Antibody mutants against the nitrate reductase of Tardiphaga robiniae

Target, nitrate reductase from Tardiphaga robiniae (possibly one domain of it): MKPNLFLSPRRTKSGYREAVAWIKAETRSALRLDDDTTVSVSELSCSDPGCPDVETVIAVFRPDRKPQISRVHKTITEVTSTDLSNAIDALRFPAPD
Starting antibody, heavy chain then light chain, each numbered sequentially from 1: VH: DVQLQESGPSLVKPSQTLSLTCSVTGDSVTSGAWSWIRKFPGNRLEYMGYVSYSGNTYYNPSLKSRISITRDTSKNQYYLDLNSVTTEDTATYYCANDRGVYWGQGTLVTVSA VL: DIVLTQSPATLSVTPGNSVSLSCRASQSIVFSLHWYQQKSHESPRLLIKYASKRQSGIPSRFSGSGSGTDFTLSINSVETEDFGMYFCQQMRGRISTFGGGTKLEIK

Co-folded model of the target and the binder:
């Protein structure tokens, strides 16, 4: 079996919404985030060496903590389970300010 | 290096409260989420609940509010209280970080008259 | 609420042969599926996270695959130290659940 993105999704605009929802849900569950925590998933311009024109940014906003950000050098629909696992591992719970 | 260690009684009588402590070293109990998991005779694992980094608690519905998880950030410990135990609560109890990387050694608690 | 069904319940294997263990979820968990090994008198040891990502320090003969509802743990060329219990765990729900386990024993 060749693991691939999401139950072999067609890479369409509708696949974009499903991928966003998936990344948010997995991030929330893996970090055991409380209900008042916001998770944002977006595509931003990327000029880093070896990065595509657009990258995925995952941001976690806790009410009394510094925001945490992690990046994947892929578009949202191209994010794999390995990519997301690495991105989640890079997100850390900081001590309260 | 993160280490977890369970402590508490190994024998509890029916109808009493089972109380366990997890001592955490090498990390802060406020830096992540911390879980209690038990293994019944016959190798069935049950996730009991967790305390979040902010101190909120989330419990397995099967435990019907018999469960309480608390923490003491000054001692870097978190606790399990399971009320009104029966012989069906006999199990090995584990504390673990929520990502499943660090587990205590487990403590067998027998509920018997 | 999310039920994980592991099969087979017991798997006997001669060292050097390869095996596959199955875990099936009652509803899609996408890839929020983790695999553990537990030997007698030991705590569970995380092998694979997110269906396919090997935890640091785990030998490359262990691999995971699948998504949605069907997941497989593969052990290539089983070694004598590999026998014991294997559990899958879903982390999609707020409260996690475990599969019933597969016992891997040496033939």
């Amino acid at each position: 079996m060749k693991p691939n993105l999401f139950l072999s999704p067609r890479r369409t605009k509708s696949g974009y919404r499903e991928a966003v929802a998936w990344i948010k849900a997995e991030t929330r569950s893996a970090l055991r985030l409380d209900d008042d925590t916001t998770v944002s998933v977006s595509e931003l311009s990327c000029s880093d060496p070896g990065c595509p024109d657009v990258e995925t940014v995952i941001a976690v906003f806790r009410p009394d903590r510094k925001p945490q950000i992690s990046r994947v050098h892929k578009t949202i629909t191209e994010v794999t389970s390995t990519d997301l696992s690495n991105a989640i591992d890079a997100l850390r719970f900081p001590a309260p300010d | 290096d993160v280490q977890l260690q369970e402590s508490g009684p190994s024998l509890v009588k029916p109808s009493q409260t089972l109380s366990l402590t997890c001592s955490v070293t090498g990390d802060s109990v406020t830096s992540g989420a911390w879980s209690w998991i038990r293994k019944f005779p016959g190798n069935r694992l049950e996730y009991m609940g967790y305390v979040s980094y902010s101190g909120n608690t989330y419990y397995n519905p099967s435990l019907k509010s018999r469960i309480s998880i608390t923490r003491d950030t000054s001692k870097n410990q978190y606790y399990l209280d399971l009320n009104s135990v029966t012989t069906e609560d006999t199990a090995t109890y584990y504390c673990a970080n929520d990502r499943g990387v660090y587990w205590g050694q487990g403590t067998l608690v027998t509920v018997s008259a | 609420d999310i039920v994980l069904t592991q099969s087979p319940a017991t798997l006997s294997v001669t060292p050097g042969n390869s095996v596959s263990l199955s875990c099936r979820a009652s509803q899609s968990i996408v890839f929020s599926l983790h695999w553990y090994q537990q030997k007698s008198h030991e705590s569970p040891r995380l092998l694979i996270k997110y269906a396919s990502k090997r935890q640091s320090g785990i030998p490359s003969r262990f691999s995971g695959s699948g998504s949605g509802t069907d997941f497989t743990l593969s052990i290539n060329s089983v070694e004598t130290e590999d026998f014991g219990m294997y559990f899958c765990q879903q982390m999609r729900g707020r409260i996690s659940t475990f599969g019933g386990g597969t016992k891997l024993e040496i033939k």
Every structure and every binding effect described here is a computer prediction; none has been measured in a laboratory.

What happens when the starting antibody, our first template, takes the light-chain mutations K53N/G93S? K53, in CDR-L2, hydrogen-bonds to the target's N86, while G93, in CDR-L3, offers a backbone hydrogen bond to the target's R32. Predicted affinity rises, and this mutant becomes the template. N53 now hydrogen-bonds to T82 and the backbone of S81, and packs against T82 and S85; S93 keeps the bond to R32. A short polar side chain probably suits this polar patch, though the two mutations are not separated.

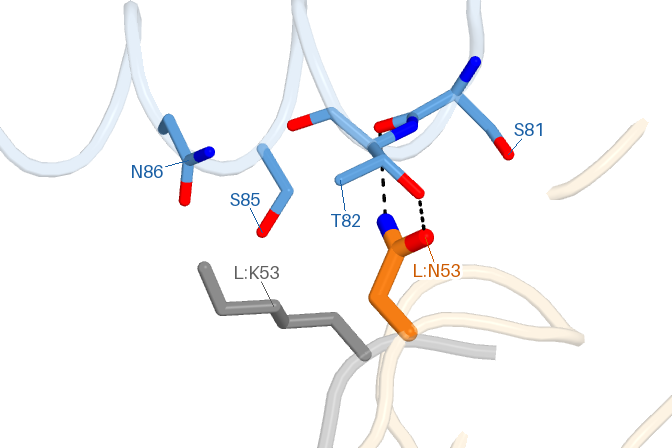
Light-chain K53N beside the target's S81, T82, S85 and N86, with the old side chain in gray, the new one in orange and target residues in blue. Only one of the repeated predictions is pictured each time, with dashes for its possible hydrogen bonds; the text goes by what most predictions agree on, which may be fewer bonds.

Next, what do the heavy-chain mutations S31M/S52H do? S31, in CDR-H1, only grazes the target's F93, and S52, in CDR-H2, hydrogen-bonds to the acidic D34. The mutant is less likely to bind, by the model, so the template stays. M31 packs on R92 and P94, and H52 bonds to the backbone of R32, but the hydrogen bonds from S52 and its neighbour S54 to D34 are gone. Losing those polar partners for an acidic residue may cost more than the new packing returns.

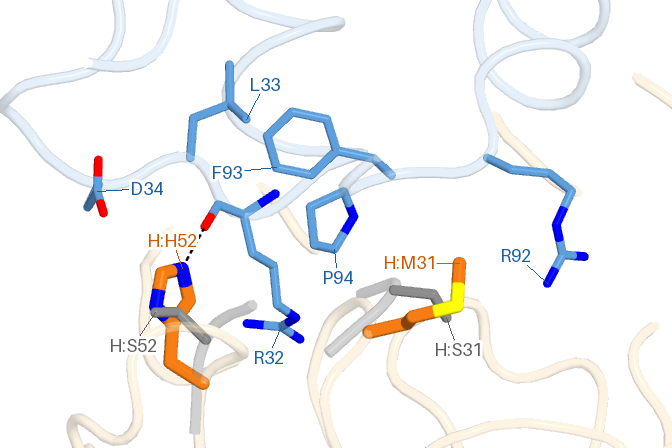
Heavy-chain S52H and S31M with the target's R32, L33, D34, R92, F93 and P94.

Can a tyrosine with many contacts give way to leucine? Heavy-chain Y53L is paired with light-chain Q55F. Y53, in CDR-H2, packs on the target's L33, D34, R62 and F93 and hydrogen-bonds to T37 and the backbone of D34; Q55, in CDR-L2, has no steady contact. The mutant is predicted to boost binding and is the template from here on. L53 keeps only the packing on R62 and F93, and F55 still touches nothing steadily. The contacts do not explain the gain.

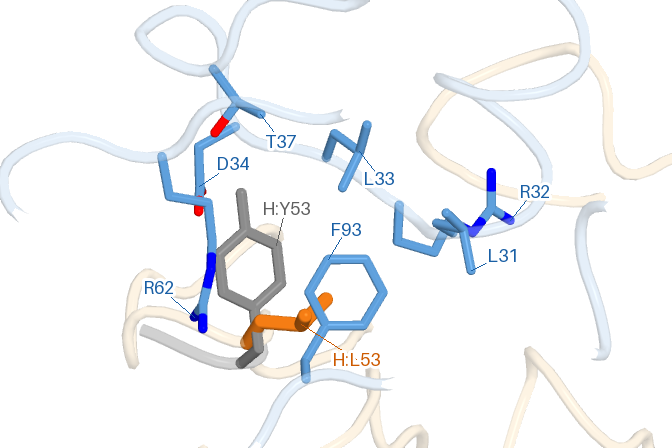
Heavy-chain Y53L near the target's L31, R32, L33, D34, T37, R62 and F93.

What if two asparagines become acids, heavy-chain N56D and light-chain N53E? N56, in CDR-H2, hydrogen-bonds to the target's D34 and packs on it; N53 does the same with T82. Predicted affinity falls steeply, and the template is kept. The model cannot place this mutant reliably, so there are no new contacts to read. One plausible cause is repulsion between D56 and D34, both negatively charged.

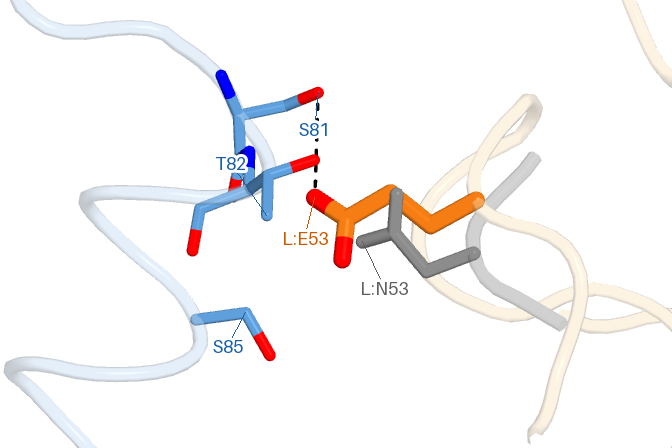
Light-chain N53E near the target's S81, T82 and S85.

Would an acid serve better than an aromatic ring near the target's R92? The light-chain mutations are Y50D/S96G. Y50, in CDR-L2, packs on the target's E26, A30 and S85, and S96, in CDR-L3, scarcely meets R32. The mutant is predicted to diminish binding, and the template stands. D50 does form a salt bridge with R92 and a hydrogen bond to S85, but the whole pose moves and G96 touches nothing steadily. The small acid probably cannot replace the broad packing of the ring.

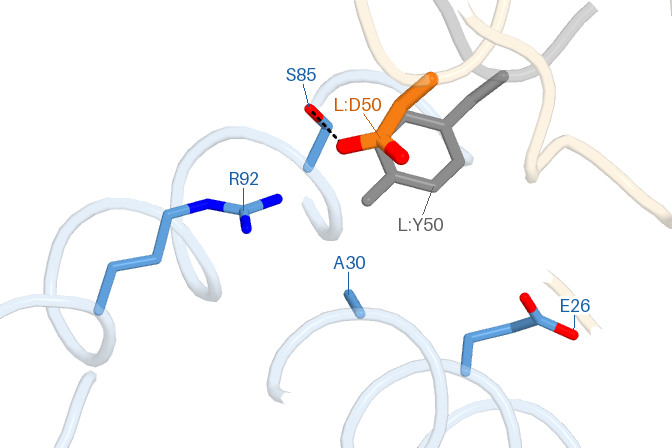
Light-chain Y50D with the target's E26, A30, S85 and R92.

How much rests on heavy-chain D98, in CDR-H3? It forms a salt bridge with the target's R32. Here D98G is joined by light-chain P53 in place of N53, the mutation N53P, which removes the residue bonded to T82. By the model the mutant is much less likely to bind, and the template is unchanged. No reliable pose emerges. Glycine has no charge to offer R32, which may account for part of the loss.

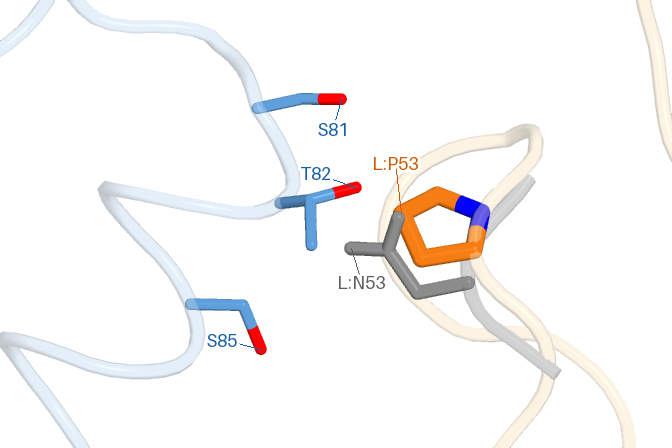
Light-chain N53P, laid onto the earlier design's pose, near the target's S81, T82 and S85.

What follows from the heavy-chain mutations Y58G/R99K? Y58, in CDR-H2, hydrogen-bonds to the target's D34. R99, in CDR-H3, packs on L31 and bonds to the backbones of I88, D89 and L91, although it lies close to R92, which has the same charge. Predicted affinity falls, and the template remains. K99 gains a salt bridge with D89, but G58 touches nothing steadily, and several light-chain contacts with R32 and D35 disappear. Glycine simply has no side chain with which to hold D34, a likely part of the cost.

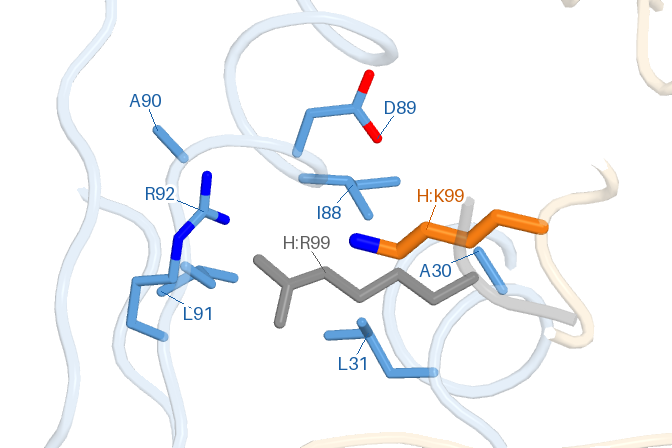
Heavy-chain R99K with the target's A30, L31, I88, D89, A90, L91 and R92.

Could the heavy chain gain from S31E/L53H? S31 still only brushes the target's F93, while L53 packs on R62 and F93. Predicted affinity barely moves, so the template is retained. E31 forms a salt bridge with R92 and packs on R92 and F93; H53 bonds to the backbone of L31 and stays on F93, but leaves R62. The new charge pairing may be offset by the lost packing.

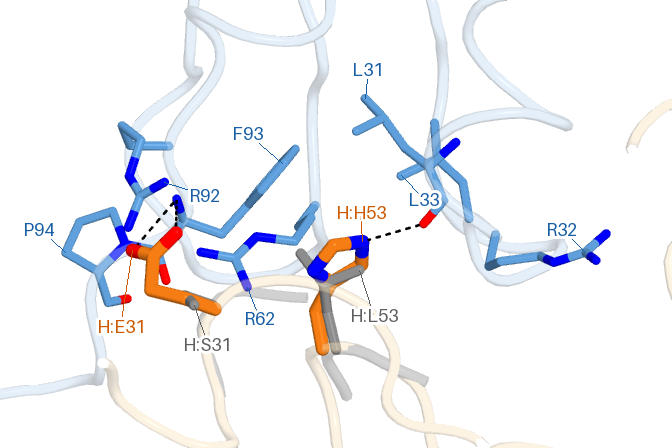
Heavy-chain L53H and S31E with the target's L31, R32, L33, R62, R92, F93 and P94.

The target's E26 is acidic, so should a base face it? Light-chain S32, in CDR-L1, already hydrogen-bonds to E26, and the mutations are S32K/N53L, the second replacing the asparagine bonded to T82. The mutant is predicted to diminish binding severely, and the template carries on. The model finds no reliable pose. Since lysine and E26 carry opposite charges, charge alone does not explain the result.

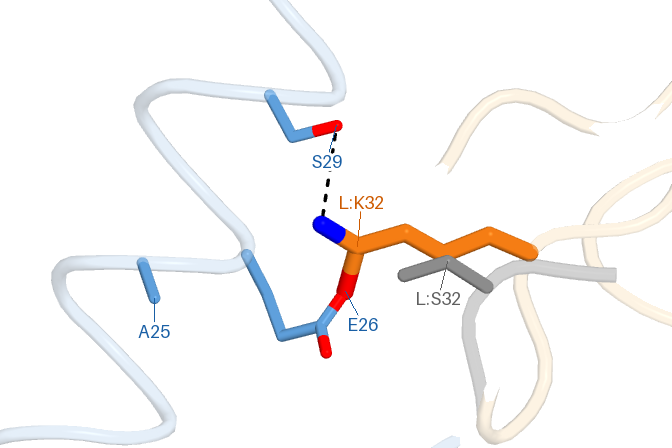
Light-chain S32K near the target's A25, E26 and S29.

Does arginine fare differently at that position? The light-chain mutations are S32R/M91L; M91, in CDR-L3, packs on the target's R32 and makes a backbone hydrogen bond to it. Again predicted affinity drops sharply, and the template holds. Again no pose can be trusted. With both long bases failing where serine sits, size may be the trouble, though each came with a partner mutation.

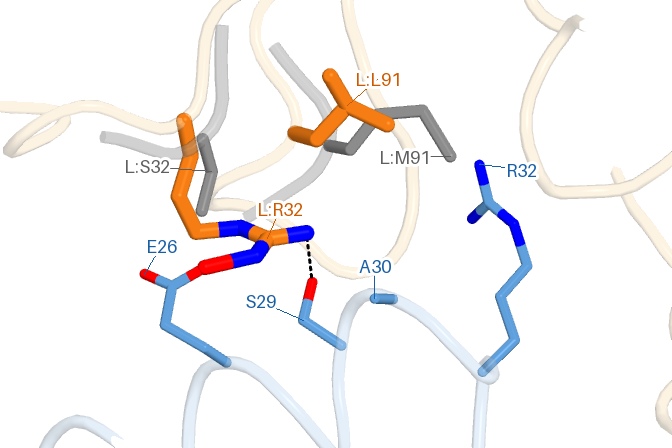
Light-chain S32R and M91L with the target's E26, S29, A30 and R32.

What about the rim, with heavy-chain T30I and light-chain S96Y? T30, in CDR-H1, lightly touches the target's F93 and A95, and S96 lightly touches R32. The model sees essentially no change in binding, and the template stays. I30 packs on A95 and makes a backbone hydrogen bond to R65, while Y96 packs on R32 and hydrogen-bonds to it. Yet light-chain M91 and S93 lose their own contacts with R32, so gains and losses may cancel.

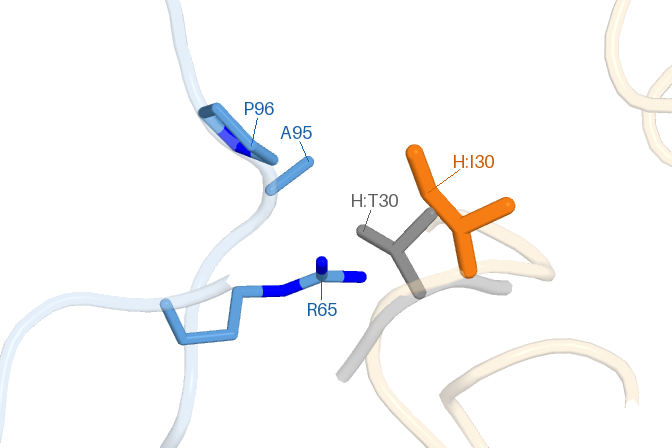
Heavy-chain T30I near the target's R65, A95 and P96.

Is leucine at heavy-chain position 53 replaceable by lysine? L53K is joined by light-chain S96V; L53 packs on the target's R62 and F93, and S96 hardly touches R32. The mutant is far less likely to bind, by the model, and the template is kept. K53 still packs on R62 but loses F93, and V96 touches R32 as lightly as before. Lysine now lies near R62 and R65, so repulsion between like charges is a likely reason.

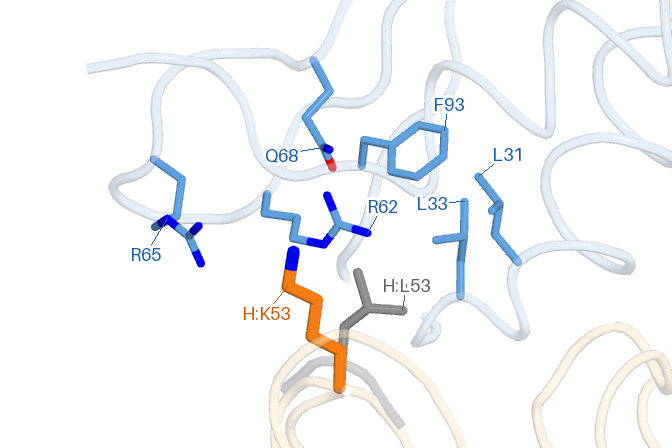
Heavy-chain L53K with the target's L31, L33, R62, R65, Q68 and F93.

What do heavy-chain N56H and light-chain R92M do together? N56 hydrogen-bonds to the target's D34 and packs on it; the light chain's R92, in CDR-L3, forms a salt bridge with E26. Predicted affinity falls heavily, leaving the template as it was. H56 keeps both contacts with D34, whereas M92 touches nothing steadily. The lost salt bridge is the likelier cause, but the pair does not prove it.

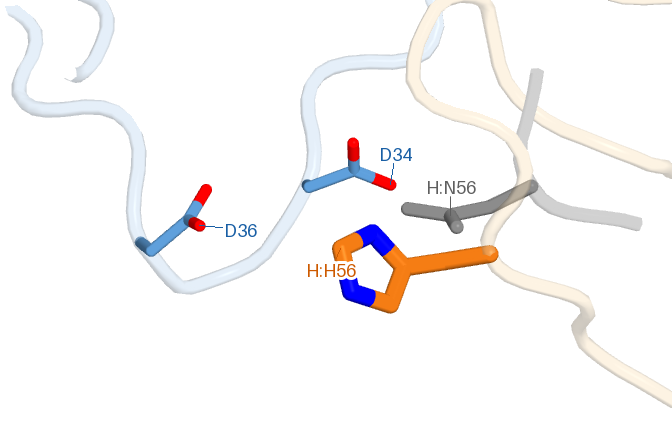
Heavy-chain N56H near the target's D34 and D36.

Now try the heavy-chain mutations S54N/R99T. What changes? S54, in CDR-H2, hydrogen-bonds to the target's D34; R99 packs on L31, bonds to nearby backbone and crowds the like-charged R92. The mutant is more likely to bind, by the model, and it becomes the template. The pose shifts. N54 hydrogen-bonds to D34, D36 and T37, T99 packs on F93, and the backbones of T30 and L53 bond to R65. Asparagine's longer polar side chain probably helps it reach more partners, although R99T may contribute too.

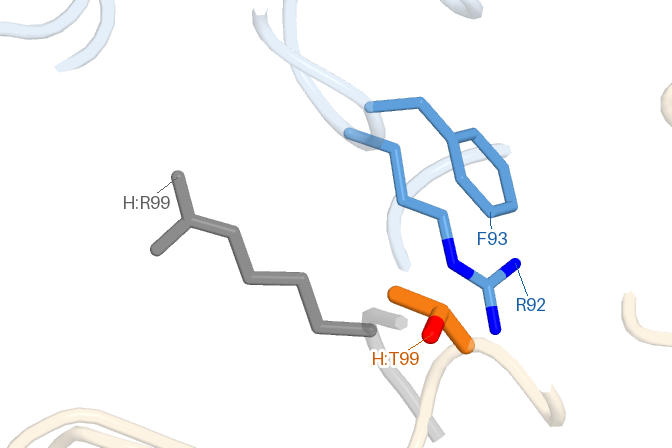
Heavy-chain R99T, with the old binder laid onto the new pose, near the target's R92 and F93.

Can the heavy chain accept T30Q/V101R? T30 makes a backbone hydrogen bond to the target's R65, and V101, in CDR-H3, packs on F93. The mutant is predicted to diminish binding greatly, so the template persists. Q30 merely skims R62 and R65, R101 merely skims F93, and D98 loses its salt bridge with R32. A charged arginine is probably a poor substitute for greasy valine against an aromatic ring.

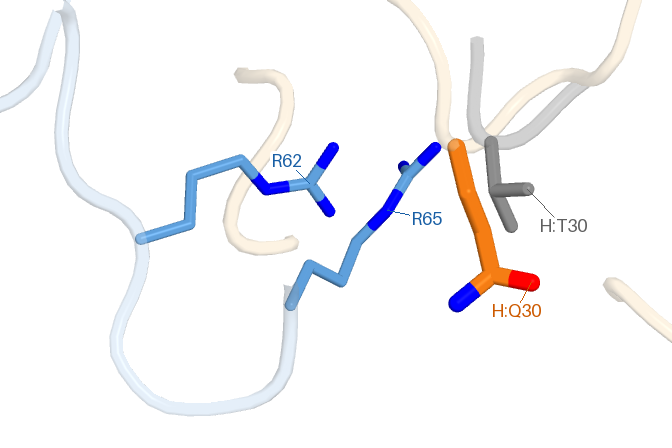
Heavy-chain T30Q, with the old binder laid onto the new pose, near the target's R62 and R65.

Finally, what if two aromatics go, heavy-chain Y50R and light-chain F31L? Y50, in CDR-H2, packs on the target's R32; F31, in CDR-L1, packs on L84, S85 and I88. Predicted affinity falls by a wide margin, and the template survives. R50 still packs on R32 but shares its positive charge, while L31 packs only on S81. That like-charge contact may well weaken the interface, though the loss of F31 cannot be excluded.

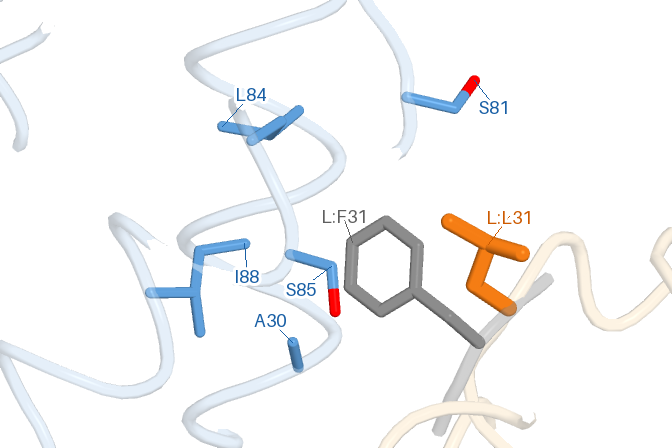
Light-chain F31L with the target's A30, S81, L84, S85 and I88.

The best design is therefore the template carrying heavy-chain Y53L/S54N/R99T and light-chain K53N/Q55F/G93S, with predicted affinity far above that of the starting antibody.
Final antibody, heavy chain then light chain: VH: DVQLQESGPSLVKPSQTLSLTCSVTGDSVTSGAWSWIRKFPGNRLEYMGYVSLNGNTYYNPSLKSRISITRDTSKNQYYLDLNSVTTEDTATYYCANDTGVYWGQGTLVTVSA VL: DIVLTQSPATLSVTPGNSVSLSCRASQSIVFSLHWYQQKSHESPRLLIKYASNRFSGIPSRFSGSGSGTDFTLSINSVETEDFGMYFCQQMRSRISTFGGGTKLEIK

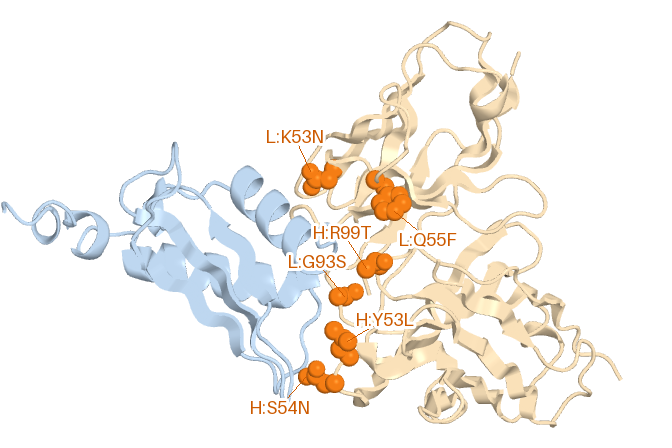
The whole final complex, with the target in pale blue, the binder in pale orange and the side chains that differ from the start as orange spheres.

What does this target want from a binder? The predictions favor neutral polar side chains facing the acidic loop around D34: heavy-chain S52, N54, N56 and Y58. Both replacements of N56 came in mutants that fell steeply. Facing the target's R32 and R92, they favor the acid D98 and the aromatic Y50 on the heavy chain, and they speak against adding positive charge there. Beside R62, R65 and F93, leucine at heavy-chain 53 does well, histidine looks roughly equal, and lysine is best avoided. F93 also favors the uncharged T99 and V101.

On the light chain, the predictions favor aromatic F31 and Y50 against the helices, a small S32 beside E26, R92 paired with that same E26, and N53 near T82 and D89. Acid, proline and leucine at position 53 all appeared in mutants that fell sharply. The rim, at heavy-chain 30 and 31 and light-chain 96, tolerates some changes but has yielded no clear gain. Because every mutant carried two mutations, each of these lessons remains a lead to test one mutation at a time.